# Reshaping a minibinder against inorganic diphosphatase

The target is inorganic diphosphatase, the enzyme that splits pyrophosphate into phosphate. Its binding site here combines a helical surface with neighboring loops and strands, mixing hydrophobic and charged side chains.

Target sequence: MRTTDFLDRIVHVKIDRPLGSRHPQHGFIYPVNYGYVPDTIAPDGEPIDAYVLGVFEPIEEFTGRCIAVVHRLDDDDDKLVIVLEGRHYGDQQIQALVEFQERFFTSRLQRPTSTQIHHTSTQKEGHDEH

Starting 70-residue minibinder: ELELKMLLLYERPSGTRVVVLVTKDGDVDVFELSENDTVTVDGKTVTVTYDGEVYTATFPFEDSPFFEIQ

Modelled complex:
């Protein structure tokens, strides 16, 4: 199973690095909730990791929509980006929120394929106005 | 005036300073500051000067989350 198969899917995430917690080895503080997708296997043999964005308080689990994949250029150890259904973030917003950890890697965002370029405003089917 | 839930500040290896303003509604504003731009946090008030314009936001609480990564 490829991480891009999760794009636009509803994903359940267990949080093991709640917002405000400290990384046990590197010491940085998590400004977002971070966790993993149960019952998945990443290339390192552990579950696929995920960032939860848009929930700015510590949580233990989350179910939301995968709007992006953080792709590590040298391997398949990618991270999902999960948000509340109906929430949209552009690439610059996502990159800024995950840079606290991604600054240690070479990575780029992968988005669902559409008729628009990723750095523009969201393109909504049916012009969702709510 | 924006009410903030979170502020994130960091500097990229290139020297670019990045300011991330997160509102209570979950909106995220990102400013990539040049040498002439500024960010100031004074009490509950955050002021960003960016490309000649001034942006002001306010935390609802003095202990609101503020993350600075060096």
């Amino acid at each position: 199973m490829r991480t891009t198969d999760f794009l636009d899917r509803i994903v359940h995430v267990k949080i093991d690095r709640p917002l405000g917690s400290r990384h046990p080895q590197h010491g940085f503080i998590y400004p977002v909730n971070y966790g993993y997708v149960p019952d998945t296997i990443a290339p390192d043999g552990e579950p696929i990791d995920a960032y939860v964005l848009g929930v700015f308080e510590p949580i233990e689990e989350f179910t939301g929509r995968c709007i992006a994949v953080v792709h590590r250029l040298d391997d398949d150890d990618d991270k999902l980006v999960i948000v509340l259904e109906g929430r949209h973030y552009g690439d610059q917003q996502i990159q800024a929120l995950v840079e606290f950890q991604e600054r240690f890697f070479t990575s780029r965002l992968q988005r669902p394929t559409s008729t628009q370029i990723h750095h523009t405003s969201t393109q909504k089917e049916g012009h969702d106005e709510h | 005036e924006l009410e903030l839930k979170m502020l994130l500040l960091y500097e990229r290896p290139s020297g670019t300073r990045v300011v991330v303003l997160v509102t209570k509604d979950g909106d995220v504003d990102v400013f990539e500051l040049s040498e002439n731009d500024t960010v100031t946090v004074d009490g509950k008030t955050v002021t960003v000067t960016y490309d000649g314009e001034v942006y002001t936001a306010t935390f609802p609480f003095e202990d609101s989350p503020f993350f600075e990564i060096q």

Every structure and outcome below is computed, and no effect on binding has been tested in the lab.

In the binder's first strand, Met6 and Leu8 rest on target Pro31, while Tyr10 and Arg12 engage target Glu99. Its third strand lays Val28 and Val30 against the target helix around Gln93. Each step modifies the parent, meaning the best design so far.

## Step 1: Tyr10→Gln, Arg12→Glu, Val28→Tyr

The variant with Tyr10→Gln, Arg12→Glu and Val28→Tyr is predicted to be a far worse binder than the parent. In the parent, Tyr10 hydrogen-bonds to target Glu99 and the Ala96 backbone, and Arg12 forms a salt bridge with Glu99. The variant has no reliable placement. Glu12 may repel Glu99, and Tyr28 may crowd target Tyr89 and Gln93.

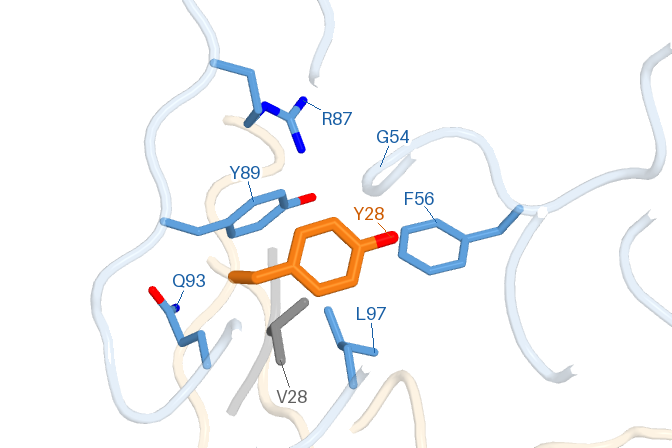
Val28→Tyr laid onto the parent's pose near target Tyr89 and Gln93, with the old side chain gray, the new one orange and target residues blue. Each close-up shows one of several predicted models, with close polar atoms joined by dashes; a bond that most other predictions lack is treated as absent in the text.

## Step 2: Asp27→Glu, Val28→Leu, Val30→Leu

With Asp27→Glu, Val28→Leu and Val30→Leu, the binder is expected to bind far less tightly. The valines cover target Tyr89, Gln92, Gln93 and Ala96, and no convincing complex emerges for the variant. Leucine is also hydrophobic but reaches farther, so shape may matter here.

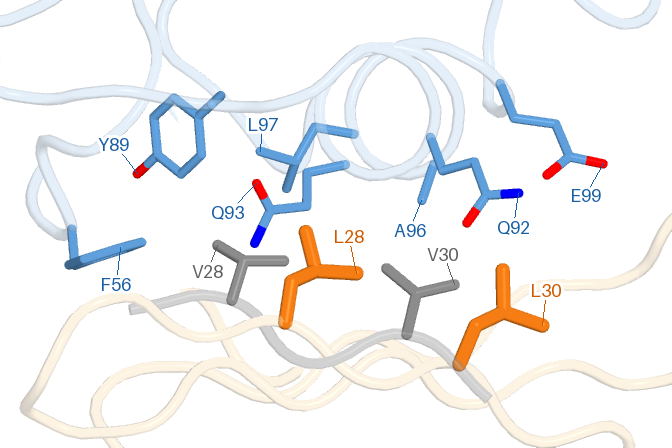
Val28→Leu and Val30→Leu beside target Tyr89, Gln93 and Ala96.

## Step 3: Glu11→Gly, Arg12→Glu, Phe67→Arg

Combining Glu11→Gly, Arg12→Glu and Phe67→Arg greatly weakens predicted binding, and the docking becomes uncertain. Arg12's partner, target Glu99, would face a like charge, and arginine would bring a charge to where Phe67 covers nonpolar target Ile29 and Pro31. Glycine may also loosen the strand.

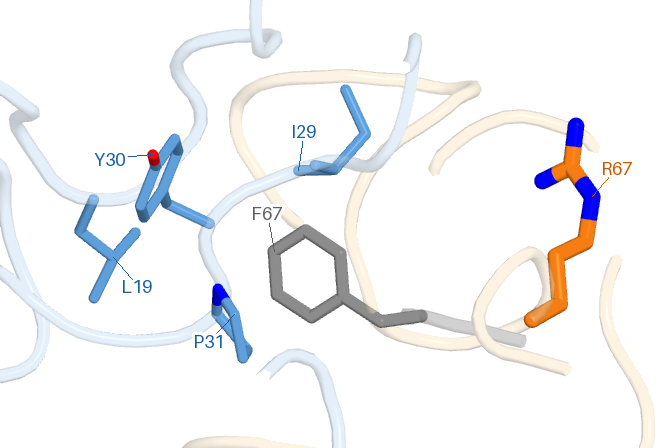
Phe67→Arg near target Ile29 and Pro31.

## Step 4: Leu8→Phe, Ile69→Arg

The binding outlook for Leu8→Phe with Ile69→Arg is predicted to be negative. Phe8 keeps target Pro31 and adds Leu97, but Arg69 gives up isoleucine's packing against target Phe100 and Arg103. The binder shifts, and its Val30 and Glu32 lose touch with target Gln92. These losses apparently outweigh the gain.

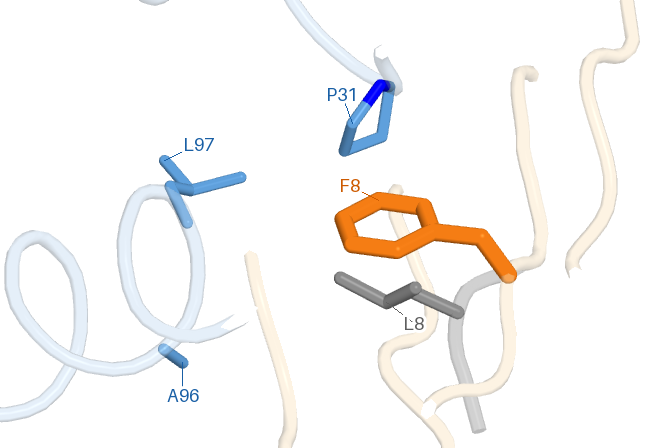
Leu8→Phe near target Pro31, Ala96 and Leu97.

## Step 5: Asp27→Glu, Ser34→Thr

Were the binder to take on Asp27→Glu and Ser34→Thr, the expected result would be essentially unchanged binding. Glu27 turns a glancing contact with target Arg87 into a salt bridge, while binder Val30 slips off target Gln93. Position 34 stays outside the interface. Exposed salt bridges compete with water, which may limit the benefit. The starting design remains the parent.

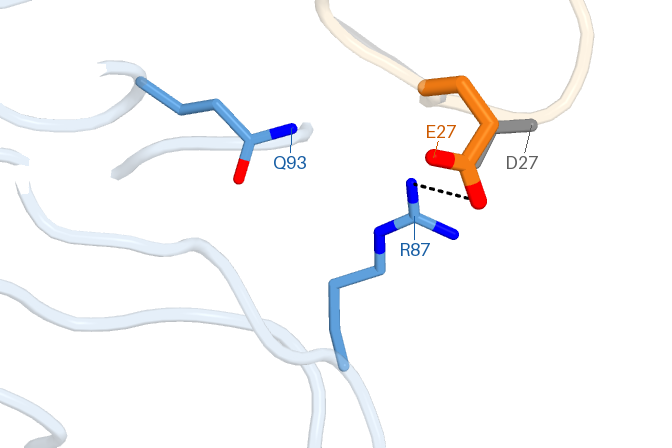
Asp27→Glu beside target Arg87 and Gln93.

## Step 6: Tyr10→Lys, Val30→Lys, Glu32→Lys

The Tyr10→Lys, Val30→Lys and Glu32→Lys variant is modeled as a much poorer binder than the parent. All three original residues touch the target helix, with Glu32 hydrogen-bonding to its Gln92. No dependable pose appears, perhaps because flexible, charged lysines cannot reproduce the packing of tyrosine and valine.

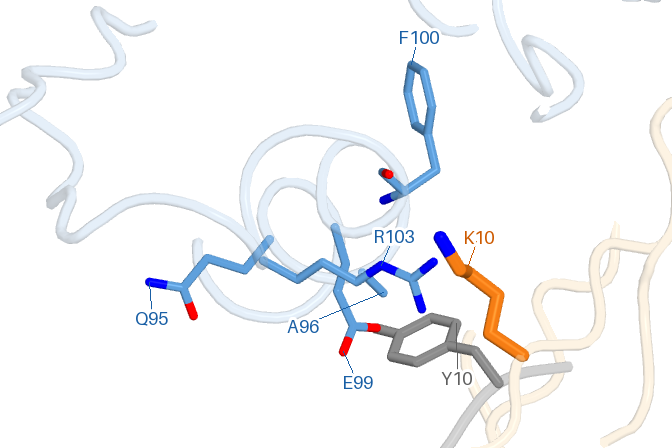
Tyr10→Lys near target Ala96, Glu99 and Arg103.

## Step 7: Gly26→Tyr, Val28→Ile

With Gly26→Tyr and Val28→Ile, binding is expected to be much looser. The parent's backbone hydrogen-bonds to target Arg87 and Tyr89 at Gly26, and to target Gln93 at Val28. Such a close approach may leave little room for added bulk, though the variant's placement is too uncertain to tell.

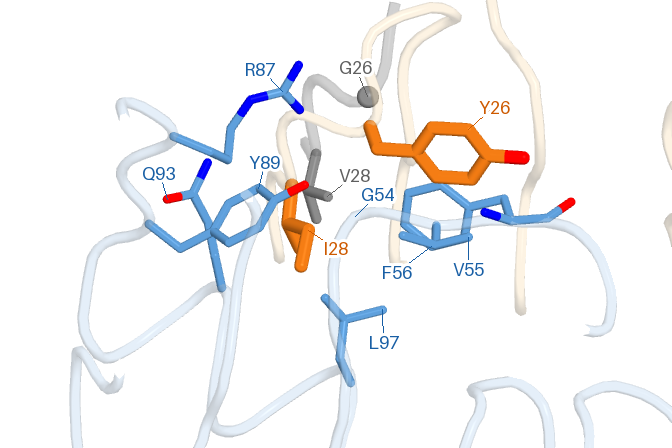
Gly26→Tyr and Val28→Ile laid onto the parent's pose near target Arg87, Tyr89 and Gln93.

## Step 8: Asp25→Trp, Ile69→Ser

Pairing Asp25→Trp with Ile69→Ser weakens predicted binding. Asp25's backbone bonds to target Arg87, and Ile69 leans on target Phe100 and Arg103. The variant cannot be positioned reliably, so a disturbed loop and lost packing both remain possible causes.

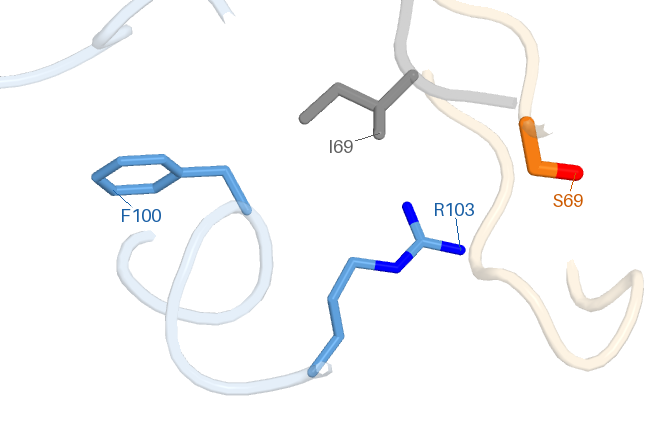
Ile69→Ser laid onto the parent's pose beside target Phe100 and Arg103.

## Step 9: Met6→Tyr, Tyr10→Arg

For Met6→Tyr with Tyr10→Arg, the computed outlook is strongly negative. Arginine could in principle pair with target Glu99, yet no credible complex results. Tyr10's ring may be hard to replace, or a rigid Tyr6 may fit poorly where methionine meets target Pro31 and Phe56.

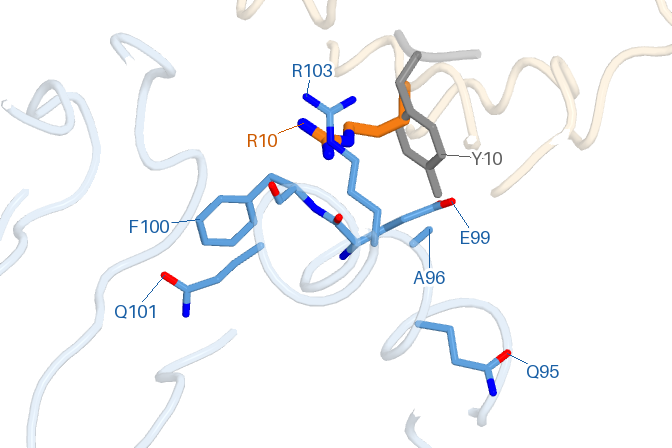
Tyr10→Arg near target Ala96 and Glu99.

## Step 10: Leu8→Pro, Ser64→Gly

Adopting Leu8→Pro and Ser64→Gly would bring a large predicted loss of binding, with no clear docking position. Leu8 touches target Pro31, whereas Ser64 has no lasting contact. Proline is the likelier culprit, since it lacks the backbone NH used in strand pairing.

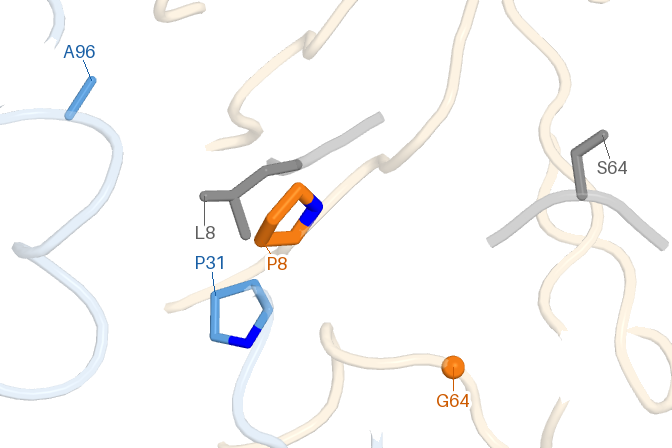
Leu8→Pro and Ser64→Gly with target Pro31 and Ala96.

## Step 11: Asp25→Trp, Val30→Asn

The Asp25→Trp and Val30→Asn variant is predicted to bind far worse than the parent, and its pose is unresolved. Polar asparagine may sit badly where valine meets target Ala96. The milder loss in step 8, which shares Trp25, hints that Asn30 adds a cost.

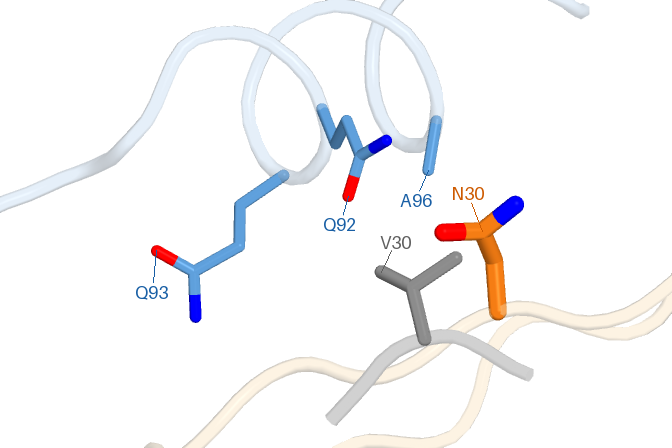
Val30→Asn beside target Gln92, Gln93 and Ala96.

## Step 12: Glu11→Lys, Val28→Arg

With Glu11→Lys and Val28→Arg, the binder is expected to hold on far less tightly. No trustworthy arrangement emerges. Lys11 would put a positive charge near target Arg103, and a long, charged Arg28 probably cannot fit valine's place against target Tyr89 and Gln93.

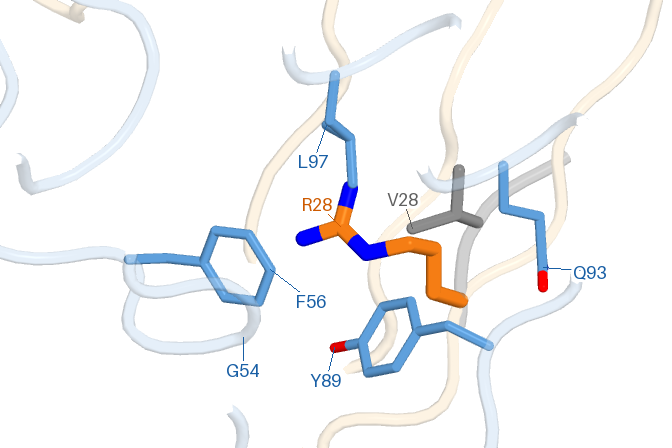
Val28→Arg among target Phe56, Tyr89, Gln93 and Leu97.

## Step 13: Leu9→Arg, Asp29→Tyr

Together, Leu9→Arg and Asp29→Tyr strengthen predicted binding. Neither original residue engages the target steadily, nor does Arg9, and Tyr29 only grazes target Gly126 and Glu129. Binder Lys5 gains a salt bridge to target Glu57, while Tyr10 and Arg12 lose their polar bonds to target Glu99. These contacts do not explain the gain. Both substitutions enter the new parent.

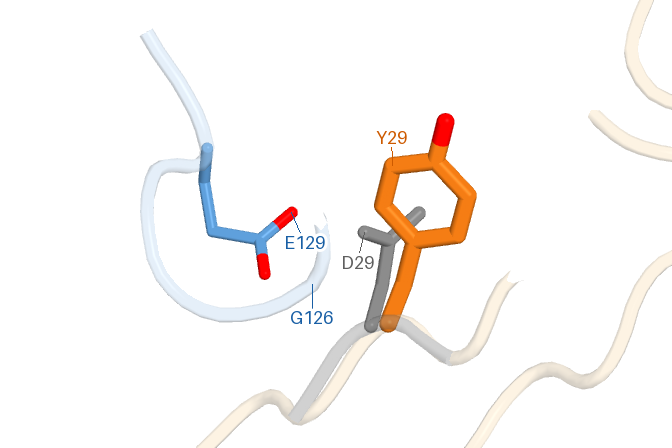
Asp29→Tyr near target Gly126 and Glu129.

## Step 14: Leu8→Met, Pro65→Leu, Phe66→Asn

The predicted outlook for Leu8→Met, Pro65→Leu and Phe66→Asn is positive. Met8 keeps target Pro31 and reaches Leu97, while Leu65 settles on target Leu19 and Phe56, which proline did not engage. Position 66 stays clear of the target. The binder's bonds to target Glu99 return, and its Lys5 salt bridge disappears. Wider hydrophobic coverage plausibly helps, and all three substitutions carry forward.

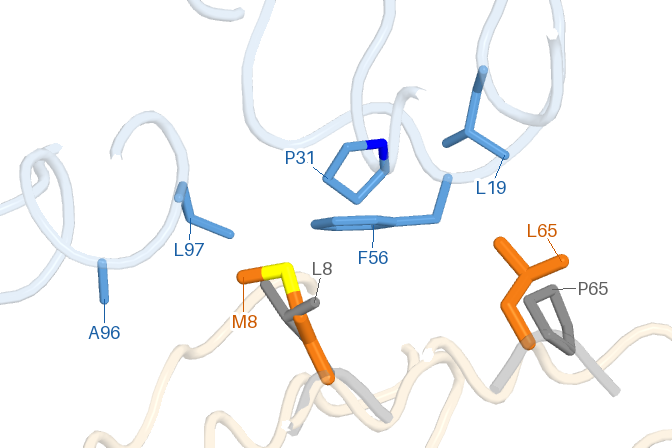
Leu8→Met and Pro65→Leu with target Leu19, Pro31, Phe56 and Leu97.

## Step 15: Tyr10→Arg, Glu11→Gly, Glu32→Arg

Were the binder to take on Tyr10→Arg, Glu11→Gly and Glu32→Arg, modeled binding would fall sharply. The two glutamates only brush the target, whereas Tyr10 packs against and hydrogen-bonds to target Ala96 and Glu99. Losing tyrosine is the leading suspect, although the variant's own contacts cannot be established.

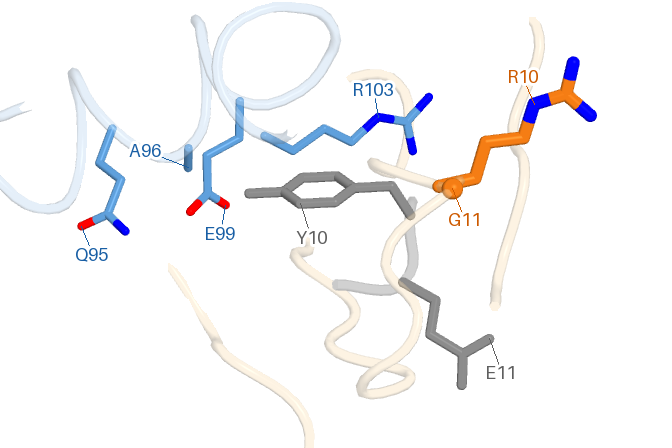
Tyr10→Arg and Glu11→Gly laid onto the parent's pose near target Ala96, Glu99 and Arg103.

## Step 16: Gly26→Asp, Asp27→Ile, Gln70→Ile

The Gly26→Asp, Asp27→Ile and Gln70→Ile variant is computed to be a worse binder than the parent. Asp26 takes over the salt bridge that the parent's Asp27 makes with target Arg87, Ile27 disengages, and position 70 remains marginal. Hydrogen bonds from binder Gly26, Asp25 and Tyr10 to target Tyr89, Arg87 and Ala96, respectively, disappear, which may outweigh new contacts with target Arg103 and Phe28. The parent stays.

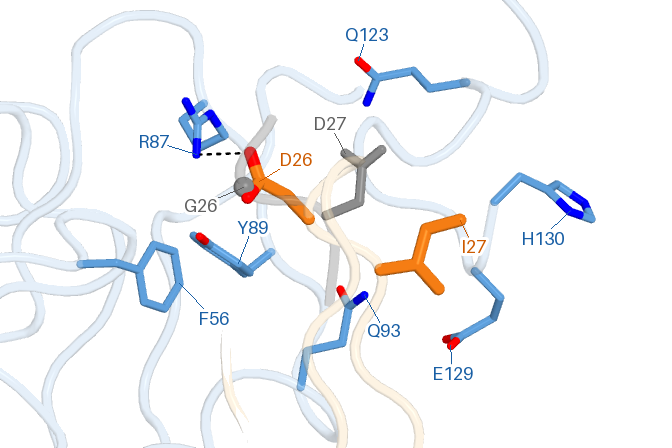
Gly26→Asp and Asp27→Ile near target Phe56, Arg87 and Tyr89.

## Step 17: Gly26→Asp, Phe67→Ile, Ile69→Asp

With Gly26→Asp, Phe67→Ile and Ile69→Asp, the binder is expected to bind more tightly. Asp26 rests on target Phe56, and its backbone bonds to target Arg87 instead of Tyr89. Ile67 retains target Ile29 and Pro31 but releases Leu19 and Gly20, while Asp69 leaves target Pro31 and Phe100.

The binder shifts, bringing its Met6 onto target Pro31 and its Val28 onto target Phe56 and Leu97. This reseating may explain the gain, though no single substitution can be credited. All three are kept.

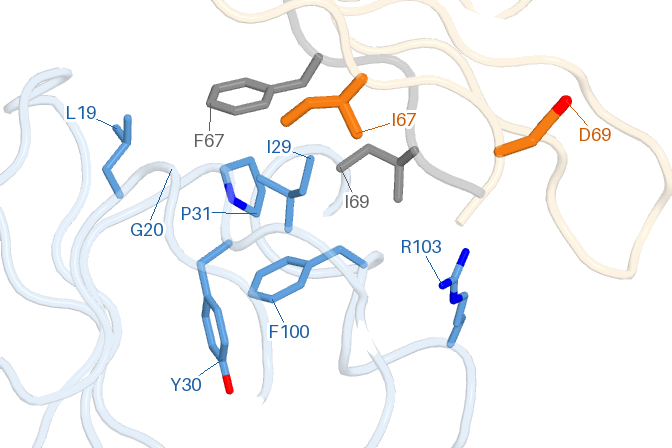
Phe67→Ile and Ile69→Asp near target Ile29, Pro31 and Phe100.

## The resulting design

The best design combines steps 13, 14 and 17. It is predicted to bind far better than the start, with a confidently modeled interface.

Final sequence: ELELKMLMRYERPSGTRVVVLVTKDDDVYVFELSENDTVTVDGKTVTVTYDGEVYTATFPFEDSLNIEDQ

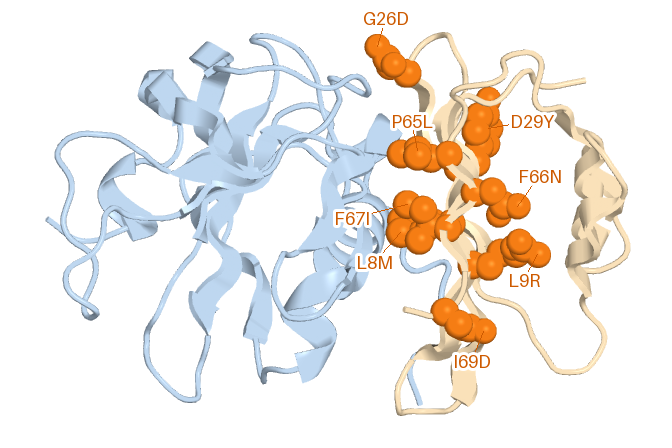
The final complex, with the target pale blue, the binder pale orange and side chains that differ from the start as orange spheres.

## What this target wants from a binder

The predictions favor broad hydrophobic coverage. Binder Met6 and Met8 cover target Pro31, Phe56 and Leu97, while Leu65 and Ile67 extend the patch to target Leu19 and Ile29. Compact valines at binder positions 28 and 30 suit the target helix around Gln93 and Ala96.

Polar contacts border this patch. The favored design has tyrosine at 10 for target Glu99 and the Ala96 backbone, arginine at 12 for Glu99, and an acid at 27 for target Arg87. Position 69 need not stay hydrophobic, and aspartate at 26 appears in both a gain and a loss, so its accompanying substitutions matter.

The predictions disfavor variants that replace Tyr10, reverse the charge at 12, put larger or polar residues at 28 or 30, or introduce proline at 8 or arginine at 67. Because every step changes several residues, these preferences are inferences from combinations.